User: The target is a DUF6884 domain-containing protein from Natrialbaceae: MTKTLALVGCGSEKRDKQTEAKSLYTSTYFAKKRQWAEGCDTWRILSAEHGVVYPATVLEPYDTAMADLSDEQTDEWATDVMADLRPQLSSFDEVVVLAGRDYFDPISDELRQVAPTVQWPFKGKRLFEQMEWLEKTSPPDQSTLGSFG
The starting design is a 70-residue minibinder: MTEVLALVNYLEGGRLEVLVRVTYEDGSTVKKKFKVIRDPRWKDKIREVVREILRKLGVRNYTFEILVEQ

Predicted starting complex, target first:
Amino acid sequence: MTKTLALVGCGSEKRDKQTEAKSLYTSTYFAKKRQWAEGCDTWRILSAEHGVVYPATVLEPYDTAMADLSDEQTDEWATDVMADLRPQLSSFDEVVVLAGRDYFDPISDELRQVAPTVQWPFKGKRLFEQMEWLEKTSPPDQSTLGSFG
Amino acid sequence: MTEVLALVNYLEGGRLEVLVRVTYEDGSTVKKKFKVIRDPRWKDKIREVVREILRKLGVRNYTFEILVEQ
């Protein structure tokens, strides 16, 4: 059995009160990424403010965007993210990244060095195509069931 | 309920490409595309164009959301 970790990029649209991170981001785009990721063995949220976030972690709303970080701040963010992820990665056979280029590019080289397989389904896709991929592609749990059906 | 999404991509030169996807309860979809200039009121401009599209399609009860490229 393949064990899959999903890394989900956060969104700008948030609830106005603290809540668990999985419920903080309110866009349909985040909801589709969450739904897909919940079909994996484990998932984590990538936050420009907090680095790696567990879905059940309670967070206050925040406005930090990756696009606003300097190169130095982006490097520091990537270092912190990989320090968090590295000890977890030995438990998984693959990593699927459901996040845009601003989140993936800073970590992609190191992630590919330490994880067995890294998939980035959004590569080269505009938002419409990403939404179509999420809607039409079964996550690992659903893909296994669909194979027998 | 009919789902209406305005899917926005940033273009060079300060323009936006907007794809409107209308999904009816039976799962069928209609897609319309237009461009707007990115100015401080660009979301309001999108809302106005989408209202006109939906009026022409006869869509009255719907959910609406603007999604931006991330």
Where do they meet?

Reply: The binder's strands lie against target helices and loops. Binder L7, L19, K31 and L67 cover a largely hydrophobic patch that includes target Y29, L127, F128 and M131. Around it, binder E17 pairs with target R126, binder R21 pairs with target E135, and binder E65 hydrogen-bonds to target T28. All structures and effects on binding here are computed, not measured.

User: Binder L19, on the second strand, rests against target F128. In the model, does L19V tighten or loosen the complex?

Reply: It tightens the modelled complex greatly, and this design becomes the running best. V19 still meets F128, so the contacts alone don't explain the gain. Valine is shorter and favors strands, so it may steady the sheet or fit the ring more comfortably.

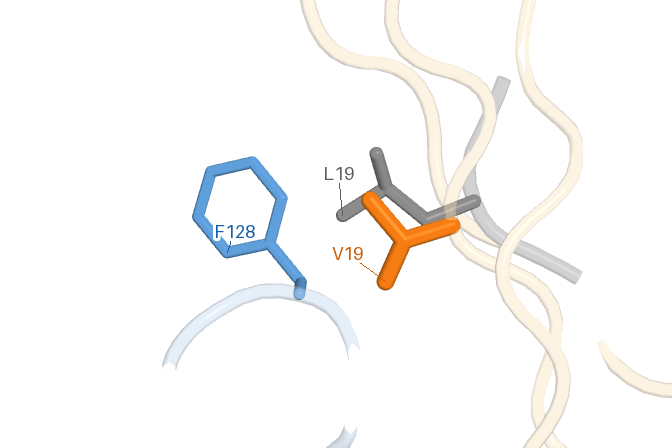
L19V beside target F128, with the old side chain gray, the new one orange and the target's residues blue. Only one of the repeated predictions is pictured each time, with dashes for its possible hydrogen bonds; the text counts only contacts that most of the models share.

User: Binder R21, on the same strand, touches target F128 and forms a salt bridge with E135. What is the verdict on R21K: tighter, looser or the same?

Reply: Looser, by prediction, so R21 stays. Lysine keeps the same partners, which suggests that charge alone is not enough. Arginine's longer reach and flat guanidinium group may suit them better.

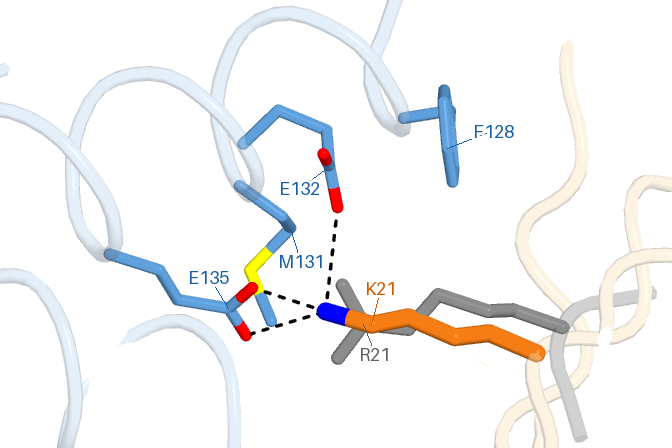
R21K with target F128, M131, E132 and E135.

User: Binder N61, on the fourth strand, has no consistent contact with the target. Would N61E make a stronger or weaker binder?

Reply: Neither; predicted binding is comparable, and N61 is kept. Glutamate finds no lasting partner either, so the added charge probably sits too far away to matter.

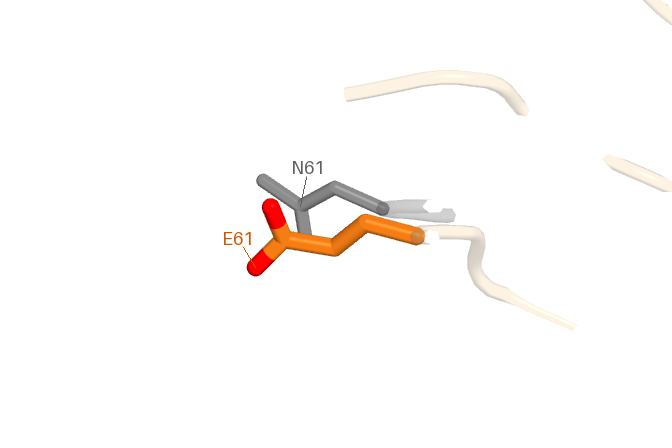
N61E, with no target residue near enough to draw.

User: Farther along that strand, binder L67 leans on target Y29. Is L67A an improvement over the running best?

Reply: No, it's a predicted step backward, and L67 remains. Alanine only grazes target L127. Elsewhere, binder L7 reaches target M131, while binder E69 and Q70 gain hydrogen bonds to target Q130 and Y29, respectively. These apparently cannot replace a large hydrophobic side chain against the tyrosine.

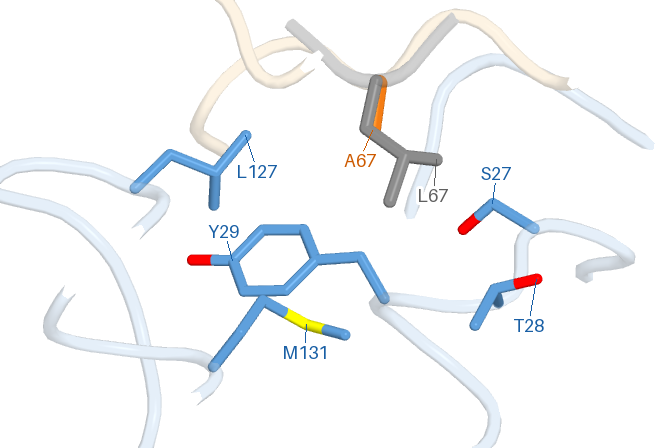
L67A with target S27, T28, Y29, L127 and M131.

User: Binder E17, on the second strand, lies along target R126 and pairs with its charge. What's the effect of E17D?

Reply: Neutral, in the model, so E17 stays. Aspartate keeps the salt bridge but gives up the packing, while binder E69 and Q70 gain hydrogen bonds to target Q130 and G100, respectively. The shorter acid seems adequate here.

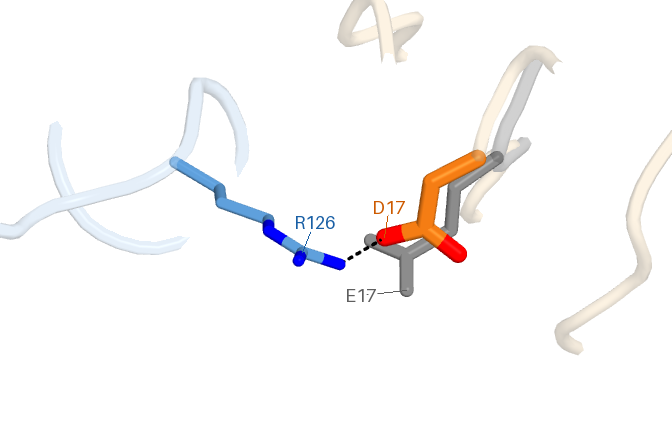
E17D beside target R126.

User: Binder L7, on the first strand, sits against target L127 and F128. Rank L7K against the running best: which binds more strongly?

Reply: The running best, by a wide predicted margin, so L7 is retained. The variant cannot be placed reliably on the target, leaving its contacts unknown. A likely cause is the cost of burying a charge against hydrophobic side chains.

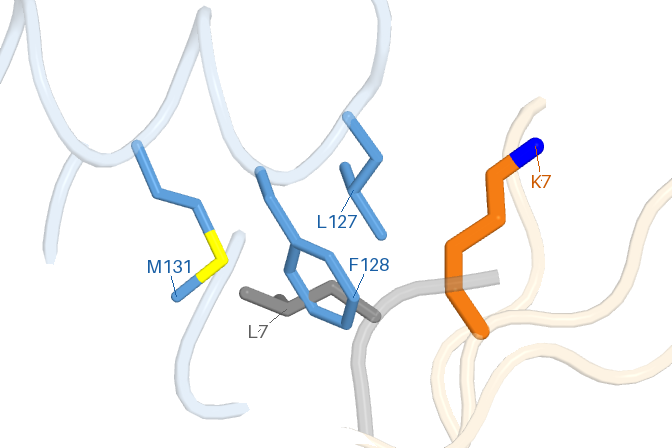
L7K with target L127, F128 and M131.

User: Binder K33, on the third strand, has no stable target partner. Does K33E tighten or loosen the modelled complex?

Reply: It tightens the modelled complex, and E33 joins V19 in the running best. The glutamate forms a salt bridge with target R126. Binder K31 also ends up near that arginine, an unfavorable meeting of positive charges, but the new attraction appears to outweigh it.

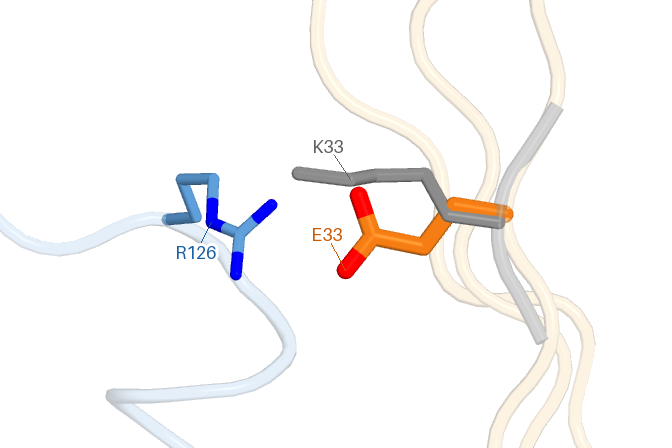
K33E beside target R126.

User: On the first strand, binder L7 touches target L127 and F128, while binder N9 touches target R126 and hydrogen-bonds to the L127 backbone. Your verdict on L7F with N9D: tighter, looser or the same?

Reply: Tighter, as modelled, and both substitutions carry forward. F7 keeps leucine's partners and adds target M131. D9 keeps asparagine's interactions and also presses against L127, while binder Q70 now meets target S12. The ring may fill the hydrophobic patch better, and the acid may suit nearby R126, but neither substitution can be credited separately.

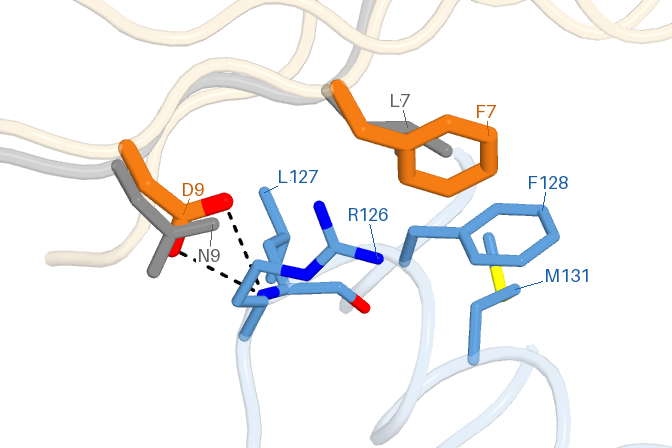
L7F and N9D with target R126, L127, F128 and M131.

User: Binder E65, on the fourth strand, rests on target T28 and hydrogen-bonds to its side chain and backbone. Would you call the E65D design stronger or weaker?

Reply: Much weaker, by prediction, so E65 stays. Aspartate still bonds to the T28 side chain but loses the backbone bond and the packing, and it lies near negatively charged target E13. Binder L67 picks up contact with T28. Glutamate's extra carbon probably lets the acid reach the backbone while avoiding repulsion.

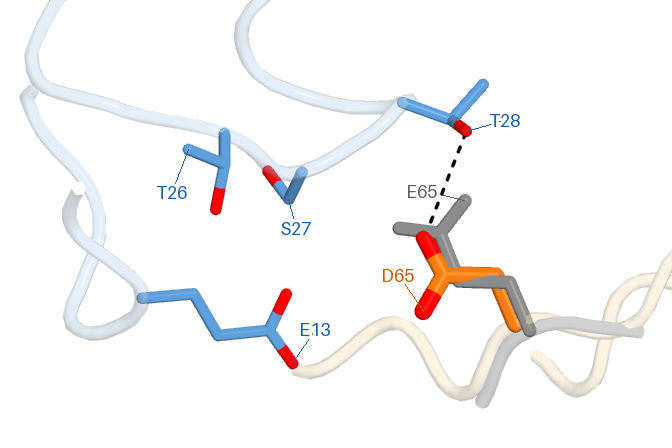
E65D with target E13, T26, S27 and T28.

User: Binder V68, in the terminal loop, only brushes target Y29 and L127. Does V68F improve on the running best?

Reply: No, predicted binding is on par, and V68 is kept. Phenylalanine lies against target E13, but a ring probably gains little from a charged partner at the rim.

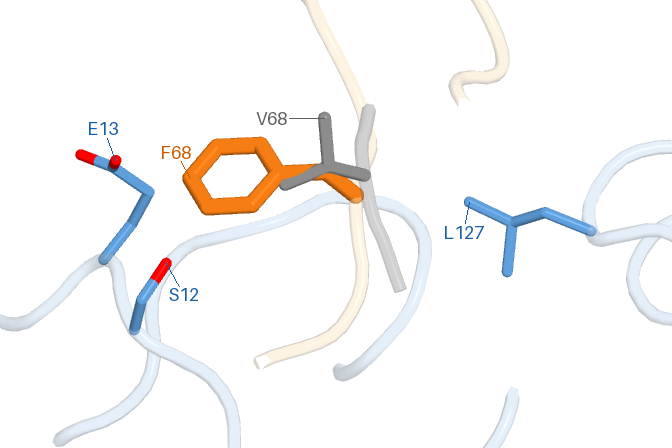
V68F with target S12, E13 and L127.

User: Binder E17 has its salt bridge to target R126, and binder V68 skims target Y29 and L127. What's the effect of E17D plus V68S?

Reply: Neutral, as computed, so neither is adopted. D17 preserves the bridge, S68 makes only glancing contact with L127, and binder Q70 no longer rests on target S12. Together with the earlier designs, this suggests that neither acid length at 17 nor hydrophobic bulk at 68 matters much.

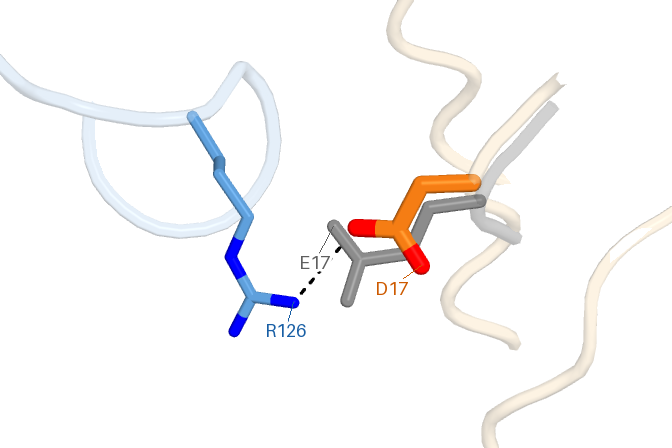
E17D next to target R126.

User: Binder Q70, at the chain's end, touches target G11 and S12 and hydrogen-bonds to the S12 backbone. Which binds more strongly, Q70M or the running best?

Reply: Neither; they look equivalent in the model, and Q70 remains. Methionine stays against S12 without the hydrogen bond or the G11 contact. A chain end is often mobile, which may make those interactions worth little.

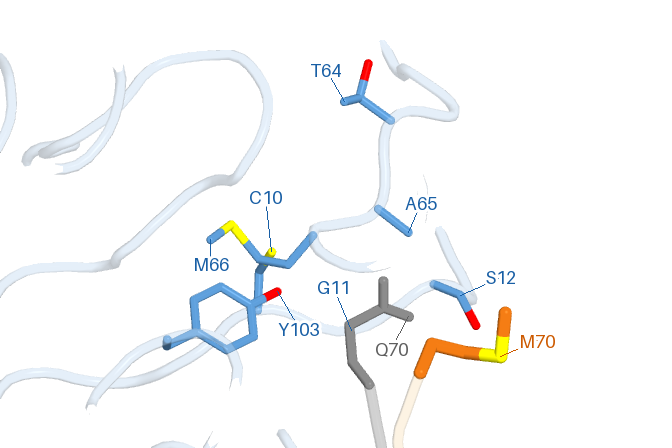
Q70M with nearby target residues, including G11, S12, M66 and Y103.

User: Binder L67 sits against target Y29. Does L67I tighten or loosen the complex?

Reply: Neither; predicted binding is about the same, so L67 stays. Isoleucine also meets Y29. Given the loss with alanine, this position seems to need hydrophobic bulk more than a particular branching pattern.

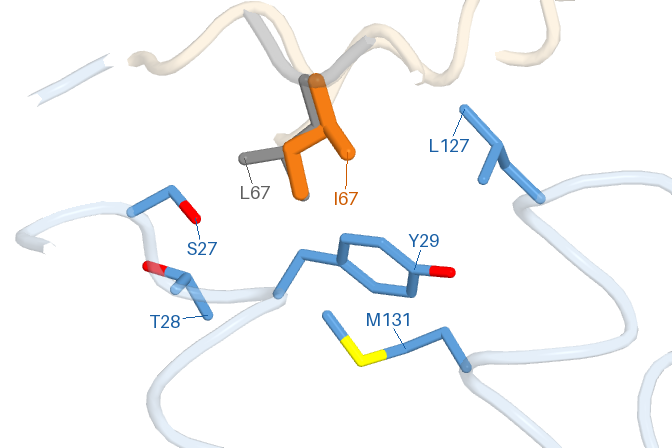
L67I with target S27, T28, Y29, L127 and M131.

User: Binder D9 touches target R126 and L127 and bonds to the L127 backbone, while binder E17 pairs with R126. Is binding tighter, looser or the same with D9Q and E17P together?

Reply: Far looser, by prediction, and neither is kept. No dependable bound arrangement emerges, so there are no new contacts to read. Proline lacks a backbone amide hydrogen and may disrupt the second strand, while glutamine may be too long for position 9. Either or both could be responsible.

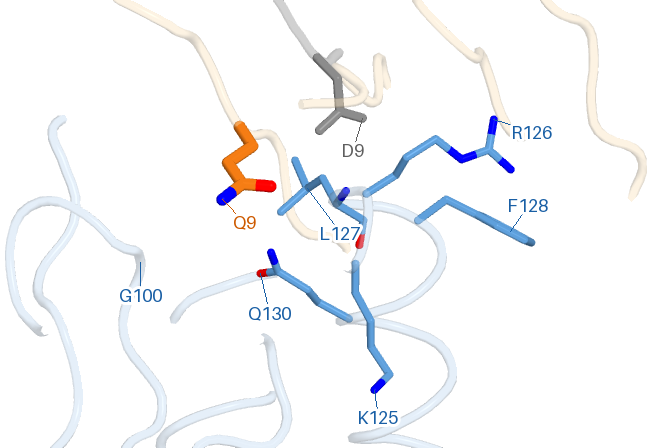
D9Q, with the variant laid onto the earlier design's pose, near target residues including R126, L127 and F128.

User: Binder F7 nestles against target L127, F128 and M131. Would F7W give a stronger or weaker binder?

Reply: A much weaker one in the model, so F7 stays. Tryptophan touches the same residues, so lost partners don't account for the drop. Its larger ring may crowd the patch or hold neighboring binder residues away from their best fit.

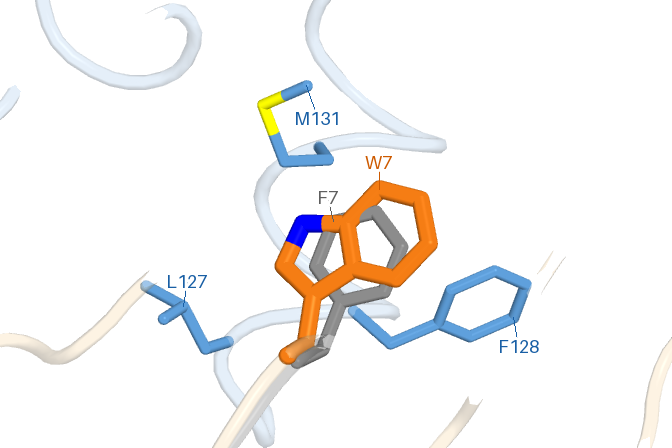
F7W with target L127, F128 and M131.

User: Binder E17 pairs with the charge of target R126. Is E17F an improvement over the running best?

Reply: No, it's predicted to be on par, and E17 remains. Phenylalanine lies against R126 in place of the salt bridge. Binder E33 also loses its bridge to R126, and binder Q70 its packing against target S12. Contact between the ring and the arginine may compensate, so these bridges appear replaceable.

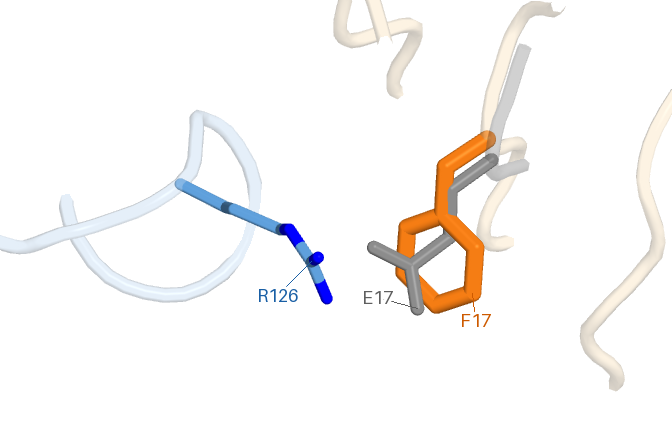
E17F beside target R126.

User: Binder E69, in the terminal loop, rests against target G100. What's the effect of E69G?

Reply: Neutral, by prediction, so E69 is kept. Glycine only skims target Y29 and L127, while binder Q70 trades its packing against target S12 for a backbone-to-backbone hydrogen bond with G100. The tail seems able to rearrange at little cost.

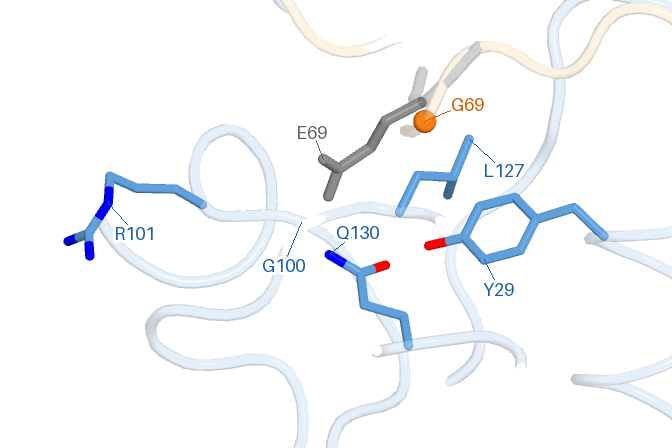
E69G with target Y29, G100, R101, L127 and Q130.

User: Which design is best overall?

Reply: The one carrying L7F, N9D, L19V and K33E. It is predicted to bind far better than the starting design, and its interface is modelled with confidence.
Its sequence is: MTEVLAFVDYLEGGRLEVVVRVTYEDGSTVKKEFKVIRDPRWKDKIREVVREILRKLGVRNYTFEILVEQ

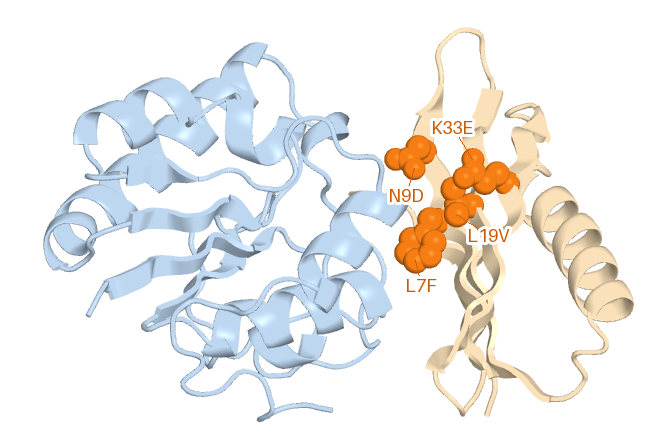
The whole final complex, with the target pale blue, the binder pale orange and the side chains that differ from the start as orange spheres.

User: What does this target want from a binder?

Reply: The predictions favor carefully sized hydrophobic side chains over target Y29, L127, F128 and M131. On the binder, that means valine rather than leucine at 19, leucine or isoleucine at 67, and phenylalanine at 7, whose benefit is seen only together with aspartate at 9.

Around that patch, they favor polar side chains with suitable reach: binder E65 for target T28, binder R21 for target E135 and F128, and binder D9 at the target L127 backbone. Near target R126, glutamate is preferred to lysine at binder position 33, while position 17 accepts either acid or phenylalanine. Binder positions 61 and 68 to 70 are indifferent to the substitutions tried.

The predictions disfavor lysine or tryptophan at binder position 7, alanine at 67, and the combination of D9Q and E17P. They also caution against R21K and especially E65D, where keeping the charge but shortening the side chain costs modelled binding.